User: The target is a CinA C-terminal domain-containing protein from Aquificota, possibly just one domain of it. How does the starting nanobody sit on it?

Target: MSTLLPFPCEEKIPEGKYVLRTFEIKEGQVKEKLKDLNYEILASLSGVDLTFEKEEEWKKAKEILSDYVYTDRPESLEETLGRILKEKGFTLSTAESCTAGMLSSRIVNVPGSSEYFVGGFVVYSNDLKVKYLCVSEDTLKKYGAVSWQTCLEMTVGLKSNLGTDCGIAITGIAGPGGTLTKPQGLTYIGIFVKDKLTVIKRIFKGSRNENRFLSTQTAIFYLLKLLKR

Starting nanobody: QVQLQESGGGLVQAGGSLRLSCAASGSISNIRGDGWYRQAPGKEREFVAAILRNGGTLYADSVKGRFTISRDNAKNTVYLQMNSLKPEDTAVYYCAVLVSTGGYYLYWGQGTQVTVSS

Reply: All structures and binding changes here are predictions, not measurements. Numbering runs sequentially along each chain, not by an antibody scheme.

The nanobody's framework residues Y37 and F47, with L58 of CDR2, cover a hydrophobic target patch including W148, L152, V156 and L197. Binder Y59 pairs its backbone with target D195 and L197, while binder D61 and K64 add salt bridges. CDR3 lies against target V130, C134, S136 and E137. This design is the initial running best.

User: What does the binder substitution G103N do?

Reply: G103, in CDR3, only grazes target E137. The mutant is predicted to weaken binding greatly and cannot be placed reliably on the target. The loop may need glycine's small size or flexibility.

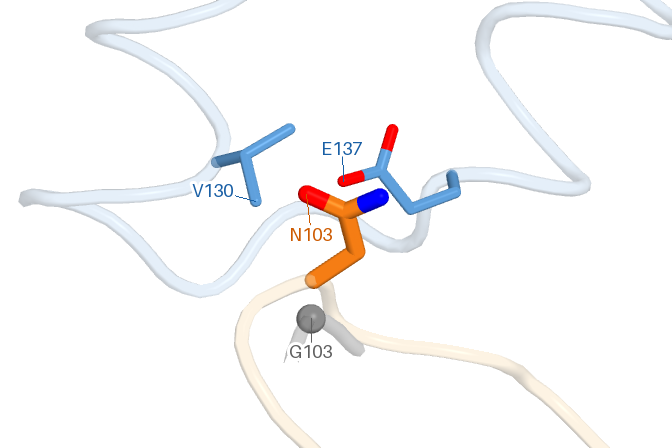
G103N overlaid on the earlier pose near target V130 and E137, with the old residue gray, the new one orange and the target blue. In every panel, a dashed line is a polar contact in that particular model; the text goes by what most predictions agree on, which may be fewer bonds.

User: What about R32N, G33W and L98I together?

Reply: R32 and G33, in CDR1, have no consistent target contact, and L98, in CDR3, brushes target C134 and S136. The trio is predicted to stabilize the complex and becomes the running best. W33 now rests on target V156 and I98 on target E153, while N32 grazes target C134. The added packing probably helps, though no single substitution can take the credit.

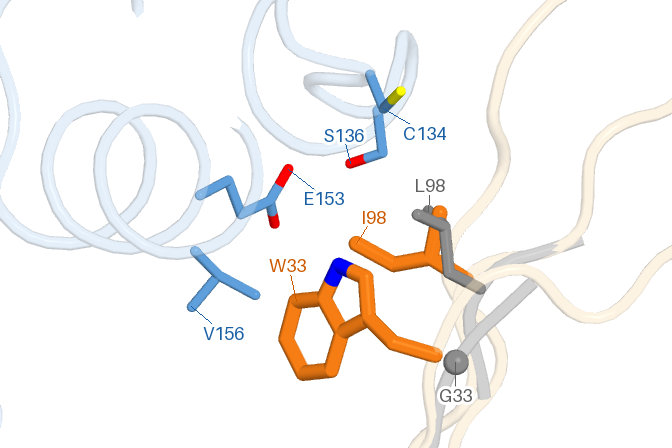
L98I and G33W with target C134, S136, E153 and V156.

User: And L58E, Y59H and Y105H?

Reply: L58 sits among target V156, K159, F192, D195 and L197, Y59 pairs with the last two, and Y105 leans on target E137. This mutant is predicted to destabilize the complex severely, leaving no dependable pose. A carboxylate in the hydrophobic patch is a plausible cause.

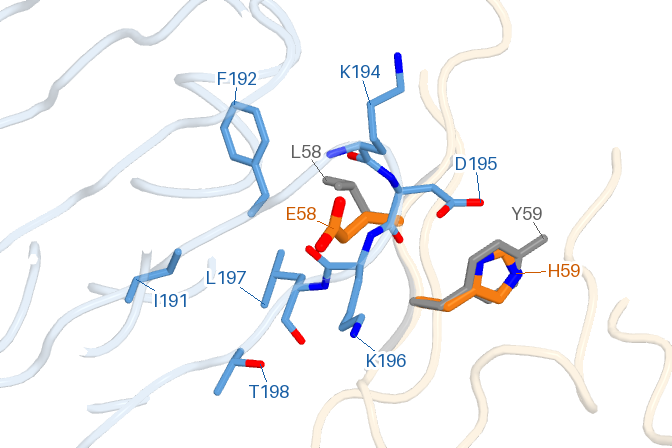
L58E and Y59H overlaid on the earlier pose near target F192, D195 and L197.

User: How do W33M and L52T fare?

Reply: W33 touches target V156, and L52, in CDR2, touches target K159 and S160. The pair is predicted to weaken binding. M33 keeps V156, but T52 keeps only S160. Binder N54 gains a hydrogen bond to the target S160 backbone and I98 reaches target S136, but these apparently do not compensate for the smaller side chains.

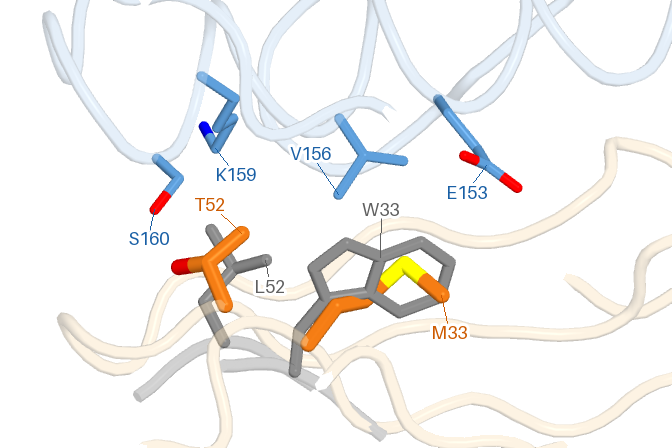
L52T and W33M with target V156, K159 and S160.

User: What about L52I with G103P?

Reply: L52 lies against target K159 and S160, while G103 skims target V130 and E137. Together the substitutions are predicted to destabilize the complex. Yet I52 keeps both partners, P103 packs against E137, and binder N32 hydrogen-bonds to S160, so the contacts do not explain the loss.

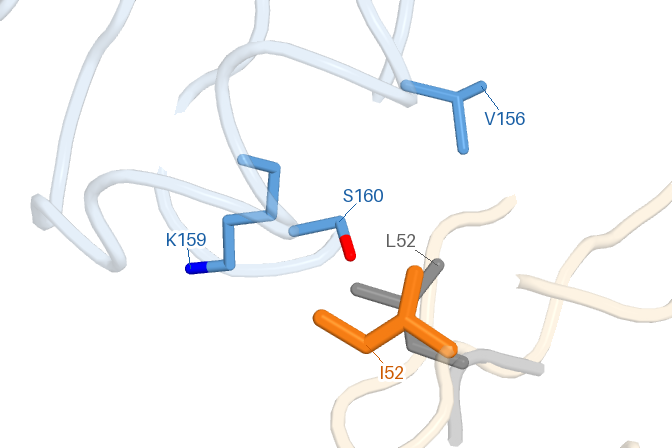
L52I with target V156, K159 and S160.

User: And L52W with L58E?

Reply: Both leucines touch target K159, with L52 also on target S160 and L58 in the hydrophobic patch. The mutant is predicted to weaken binding sharply, and its placement is uncertain. Burying a charge is again a suspect, although tryptophan's bulk could contribute.

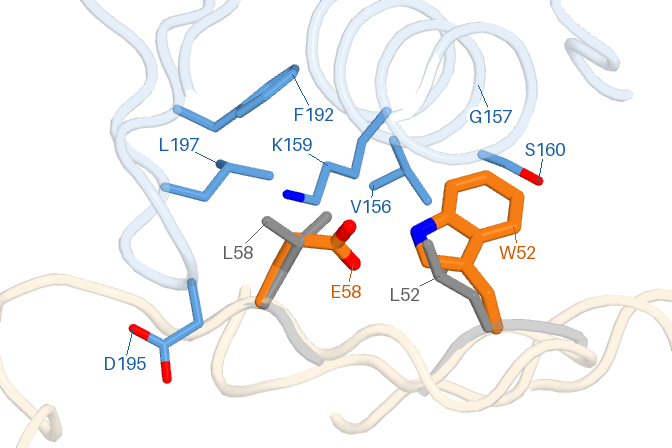
L58E and L52W overlaid on the earlier pose near target V156, K159, S160 and L197.

User: What happens with I28T and L106S?

Reply: I28, in CDR1, makes no lasting contact, and L106, in CDR3, hydrogen-bonds through its backbone to target D138. This pair is predicted to strengthen binding, so both join the running best. S106 keeps that bond and adds another to D138, while T28 stays out of contact and binder L58 loses target F192. A hydroxyl suits a carboxylate, making serine the likelier contributor, though it is not tested alone.

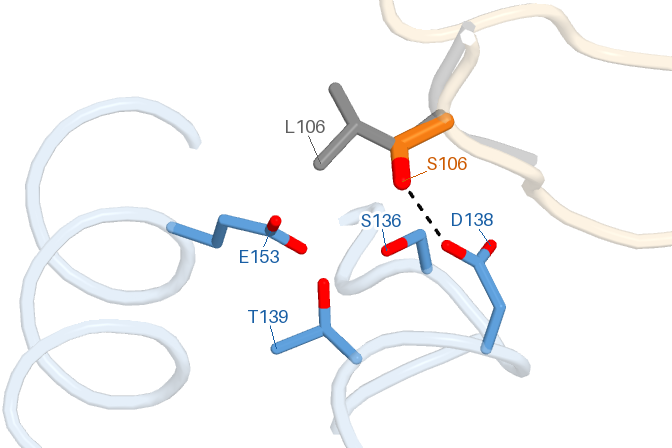
L106S with target S136, D138 and T139.

User: How about W33I, T57R and I98N?

Reply: W33 rests on target V156, T57 of CDR2 grazes target D195, and I98 meets target E153. The combination is predicted to destabilize the complex greatly. I33 and R57 keep their partners, but N98 trades its packing for a hydrogen bond to the target C134 backbone. Binder Y37, Y104 and S106 also lose contacts, suggesting that reduced hydrophobic bulk loosens the wider fit.

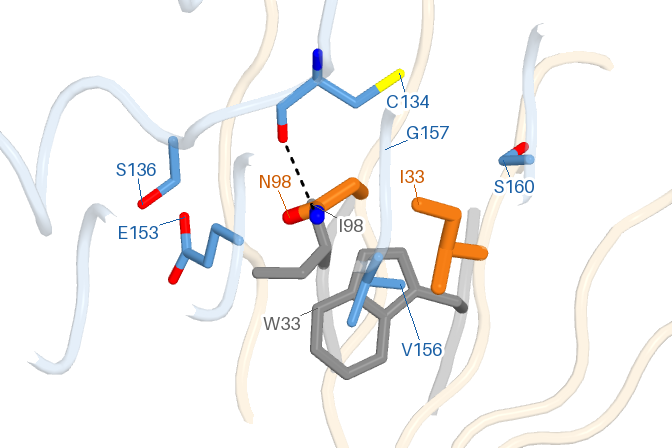
W33I and I98N with target C134, E153 and V156.

User: What do L58V, Y59R and G103N do?

Reply: L58 covers the hydrophobic patch, Y59 pairs with target D195 and L197, and G103 brushes target V130 and E137. These substitutions are predicted to weaken binding drastically, and no reliable pose emerges. G103N has that effect alone in the starting design, so it may suffice here.

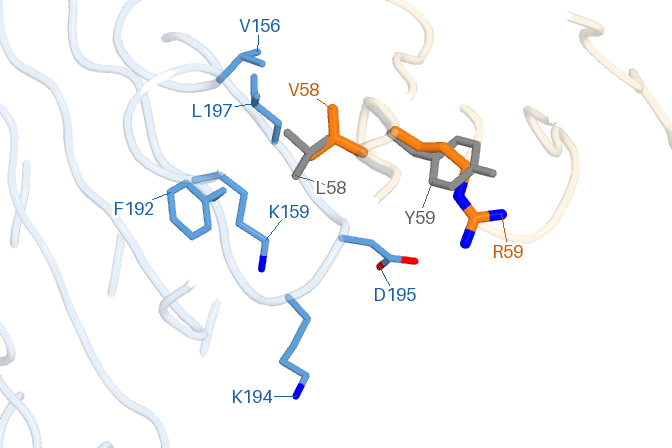
L58V and Y59R overlaid on the earlier pose near target V156, D195 and L197.

User: And L58F by itself?

Reply: L58 contacts target V156, K159, D195 and L197. Phenylalanine is predicted to destabilize the complex. It keeps those partners and adds target F192, while binder D61 gains a salt bridge to target R229. The contacts alone do not explain this, but the rigid ring may fit less comfortably than leucine.

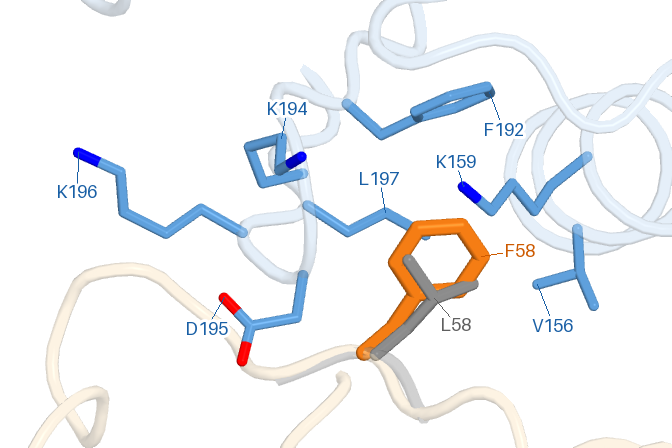
L58F with target V156, K159, F192, D195 and L197.

User: What about L58R with Y105K?

Reply: L58 occupies the hydrophobic patch, and Y105 lies on target E137. The mutant is predicted to weaken binding by a wide margin, with no trustworthy placement. Although target D195 and E137 offer opposite charges, lost nonpolar packing probably matters more.

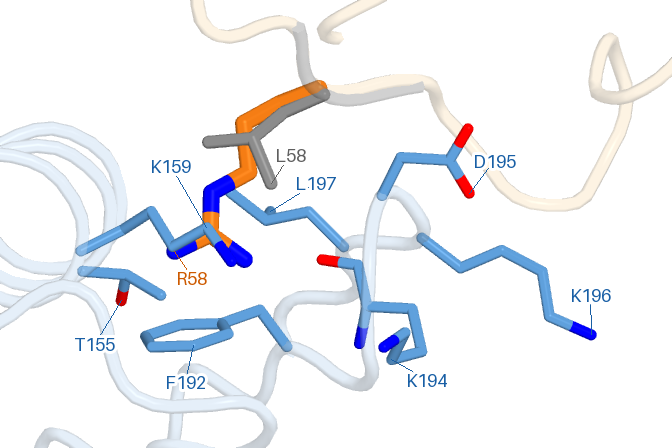
L58R overlaid on the earlier pose near target K159, F192, D195 and L197.

User: How does L52V fare alone?

Reply: In the running best, L52 touches target S160. Shortening it is predicted to weaken binding. V52 still reaches S160, but contacts shift elsewhere: binder N32 and L58 gain packing, while Y37, K64 and Y104 lose some. Leucine's reach may help seat the whole nanobody.

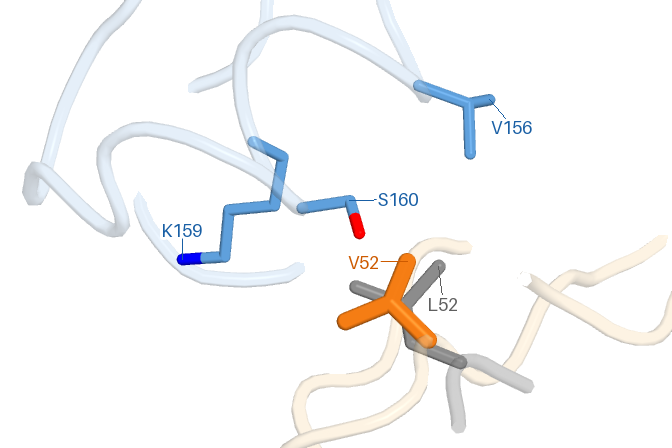
L52V with target V156, K159 and S160.

User: And L58R, I98S and S106H?

Reply: L58 sits in the hydrophobic patch, I98 rests on target E153, and S106 hydrogen-bonds to target D138. Changing all three is predicted to destabilize the complex severely. The pose is unresolved, as in every mutant with a charge at binder position 58, though the other substitutions may share the blame.

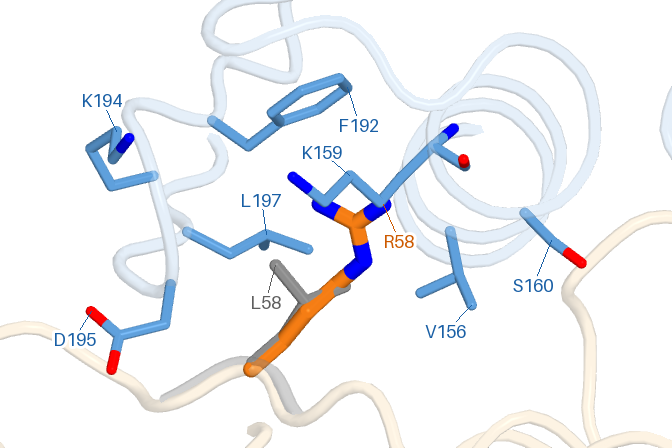
L58R overlaid on the earlier pose near target V156, F192 and L197.

User: What does I98D do alone?

Reply: I98 packs against target E153. Aspartate there is predicted to weaken binding greatly. It puts a negative charge close to E153, and binder Y37, Y104 and Y105 lose contacts. Repulsion and lost packing are the likely reasons.

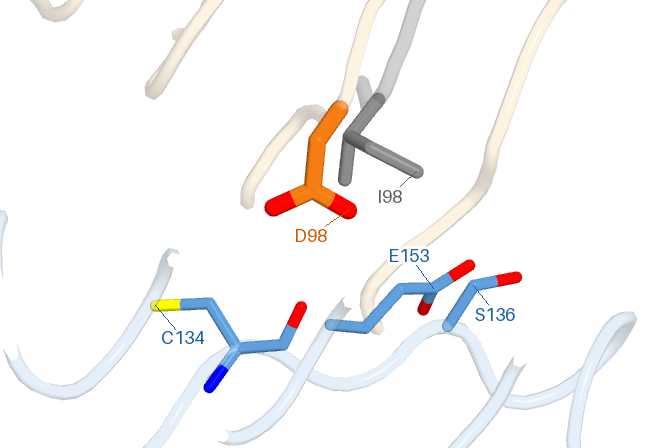
I98D with target C134, S136 and E153.

User: What about G56D?

Reply: G56, in CDR2, has no regular partner on the target. The substitution is predicted to stabilize the complex and enters the running best. D56 lightly touches target K159, which binder L58 no longer contacts, and binder D61 moves its salt bridge from target K196 to R229. Attraction to the lysine may help, although D56 shows no salt bridge.

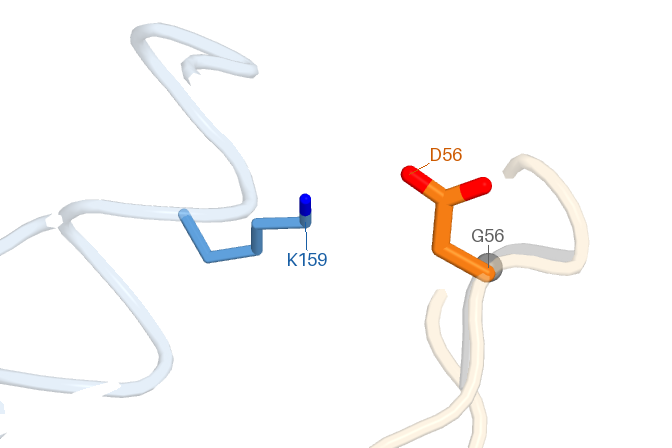
G56D with target K159.

User: And Y59M with I98R?

Reply: Y59 pairs with target D195 and L197 and also leans on D195. I98 now only skims target C134, S136 and E153. The mutant is predicted to destabilize the complex greatly. R98 packs against all three, hydrogen-bonds to the C134 backbone and forms a salt bridge with E153. However, M59 keeps only the backbone pairing, and binder S106 loses a hydrogen bond to target D138. Those losses, or the cost of confining arginine, may outweigh the gains.

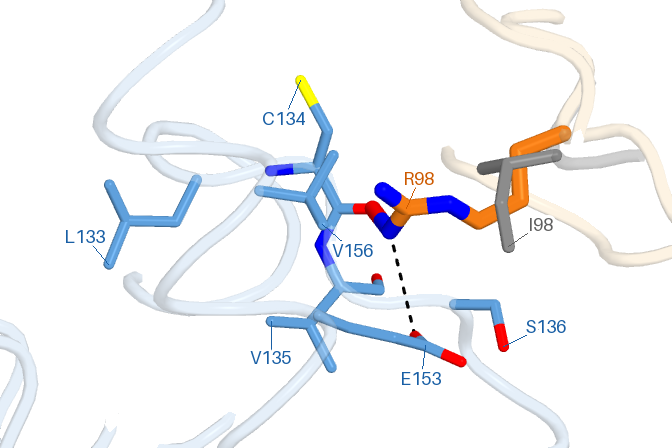
I98R with target C134, S136 and E153.

User: Which design comes out best overall?

Reply: The one carrying I28T, R32N, G33W, G56D, L98I and L106S. Together these are predicted to strengthen binding greatly over the start, with a confidently modelled interface.

Final nanobody: QVQLQESGGGLVQAGGSLRLSCAASGSTSNINWDGWYRQAPGKEREFVAAILRNGDTLYADSVKGRFTISRDNAKNTVYLQMNSLKPEDTAVYYCAVIVSTGGYYSYWGQGTQVTVSS

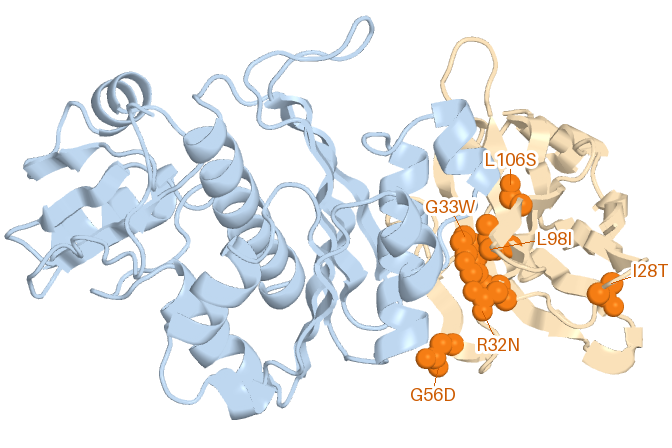
The whole final complex, with the target pale blue, the binder pale orange and side chains that differ from the start as orange spheres.

User: What does this target want from a binder?

Reply: The predictions favor a hydrophobic core, with binder W33, Y37, F47 and L58 covering target W148, L152, V156 and L197. Leucine fares best of the residues tried at binder positions 52 and 58, where even valine and phenylalanine, respectively, fall short. Isoleucine suits binder position 98, near target E153.

Around that core, they favor keeping the backbone pairing of binder Y59 with target D195 and L197, and the hold of binder Y104 and Y105 on target E137. Polar side chains suit the rim: binder S106 beside target D138, and acidic binder D56 and D61 near target K159 and R229.

They argue against asparagine at binder position 103 and aspartate at 98. Charges at 58 and other polar residues at 98 also look unfavorable, though that evidence comes only from combined substitutions. Extra contacts alone do not ensure stronger predicted binding.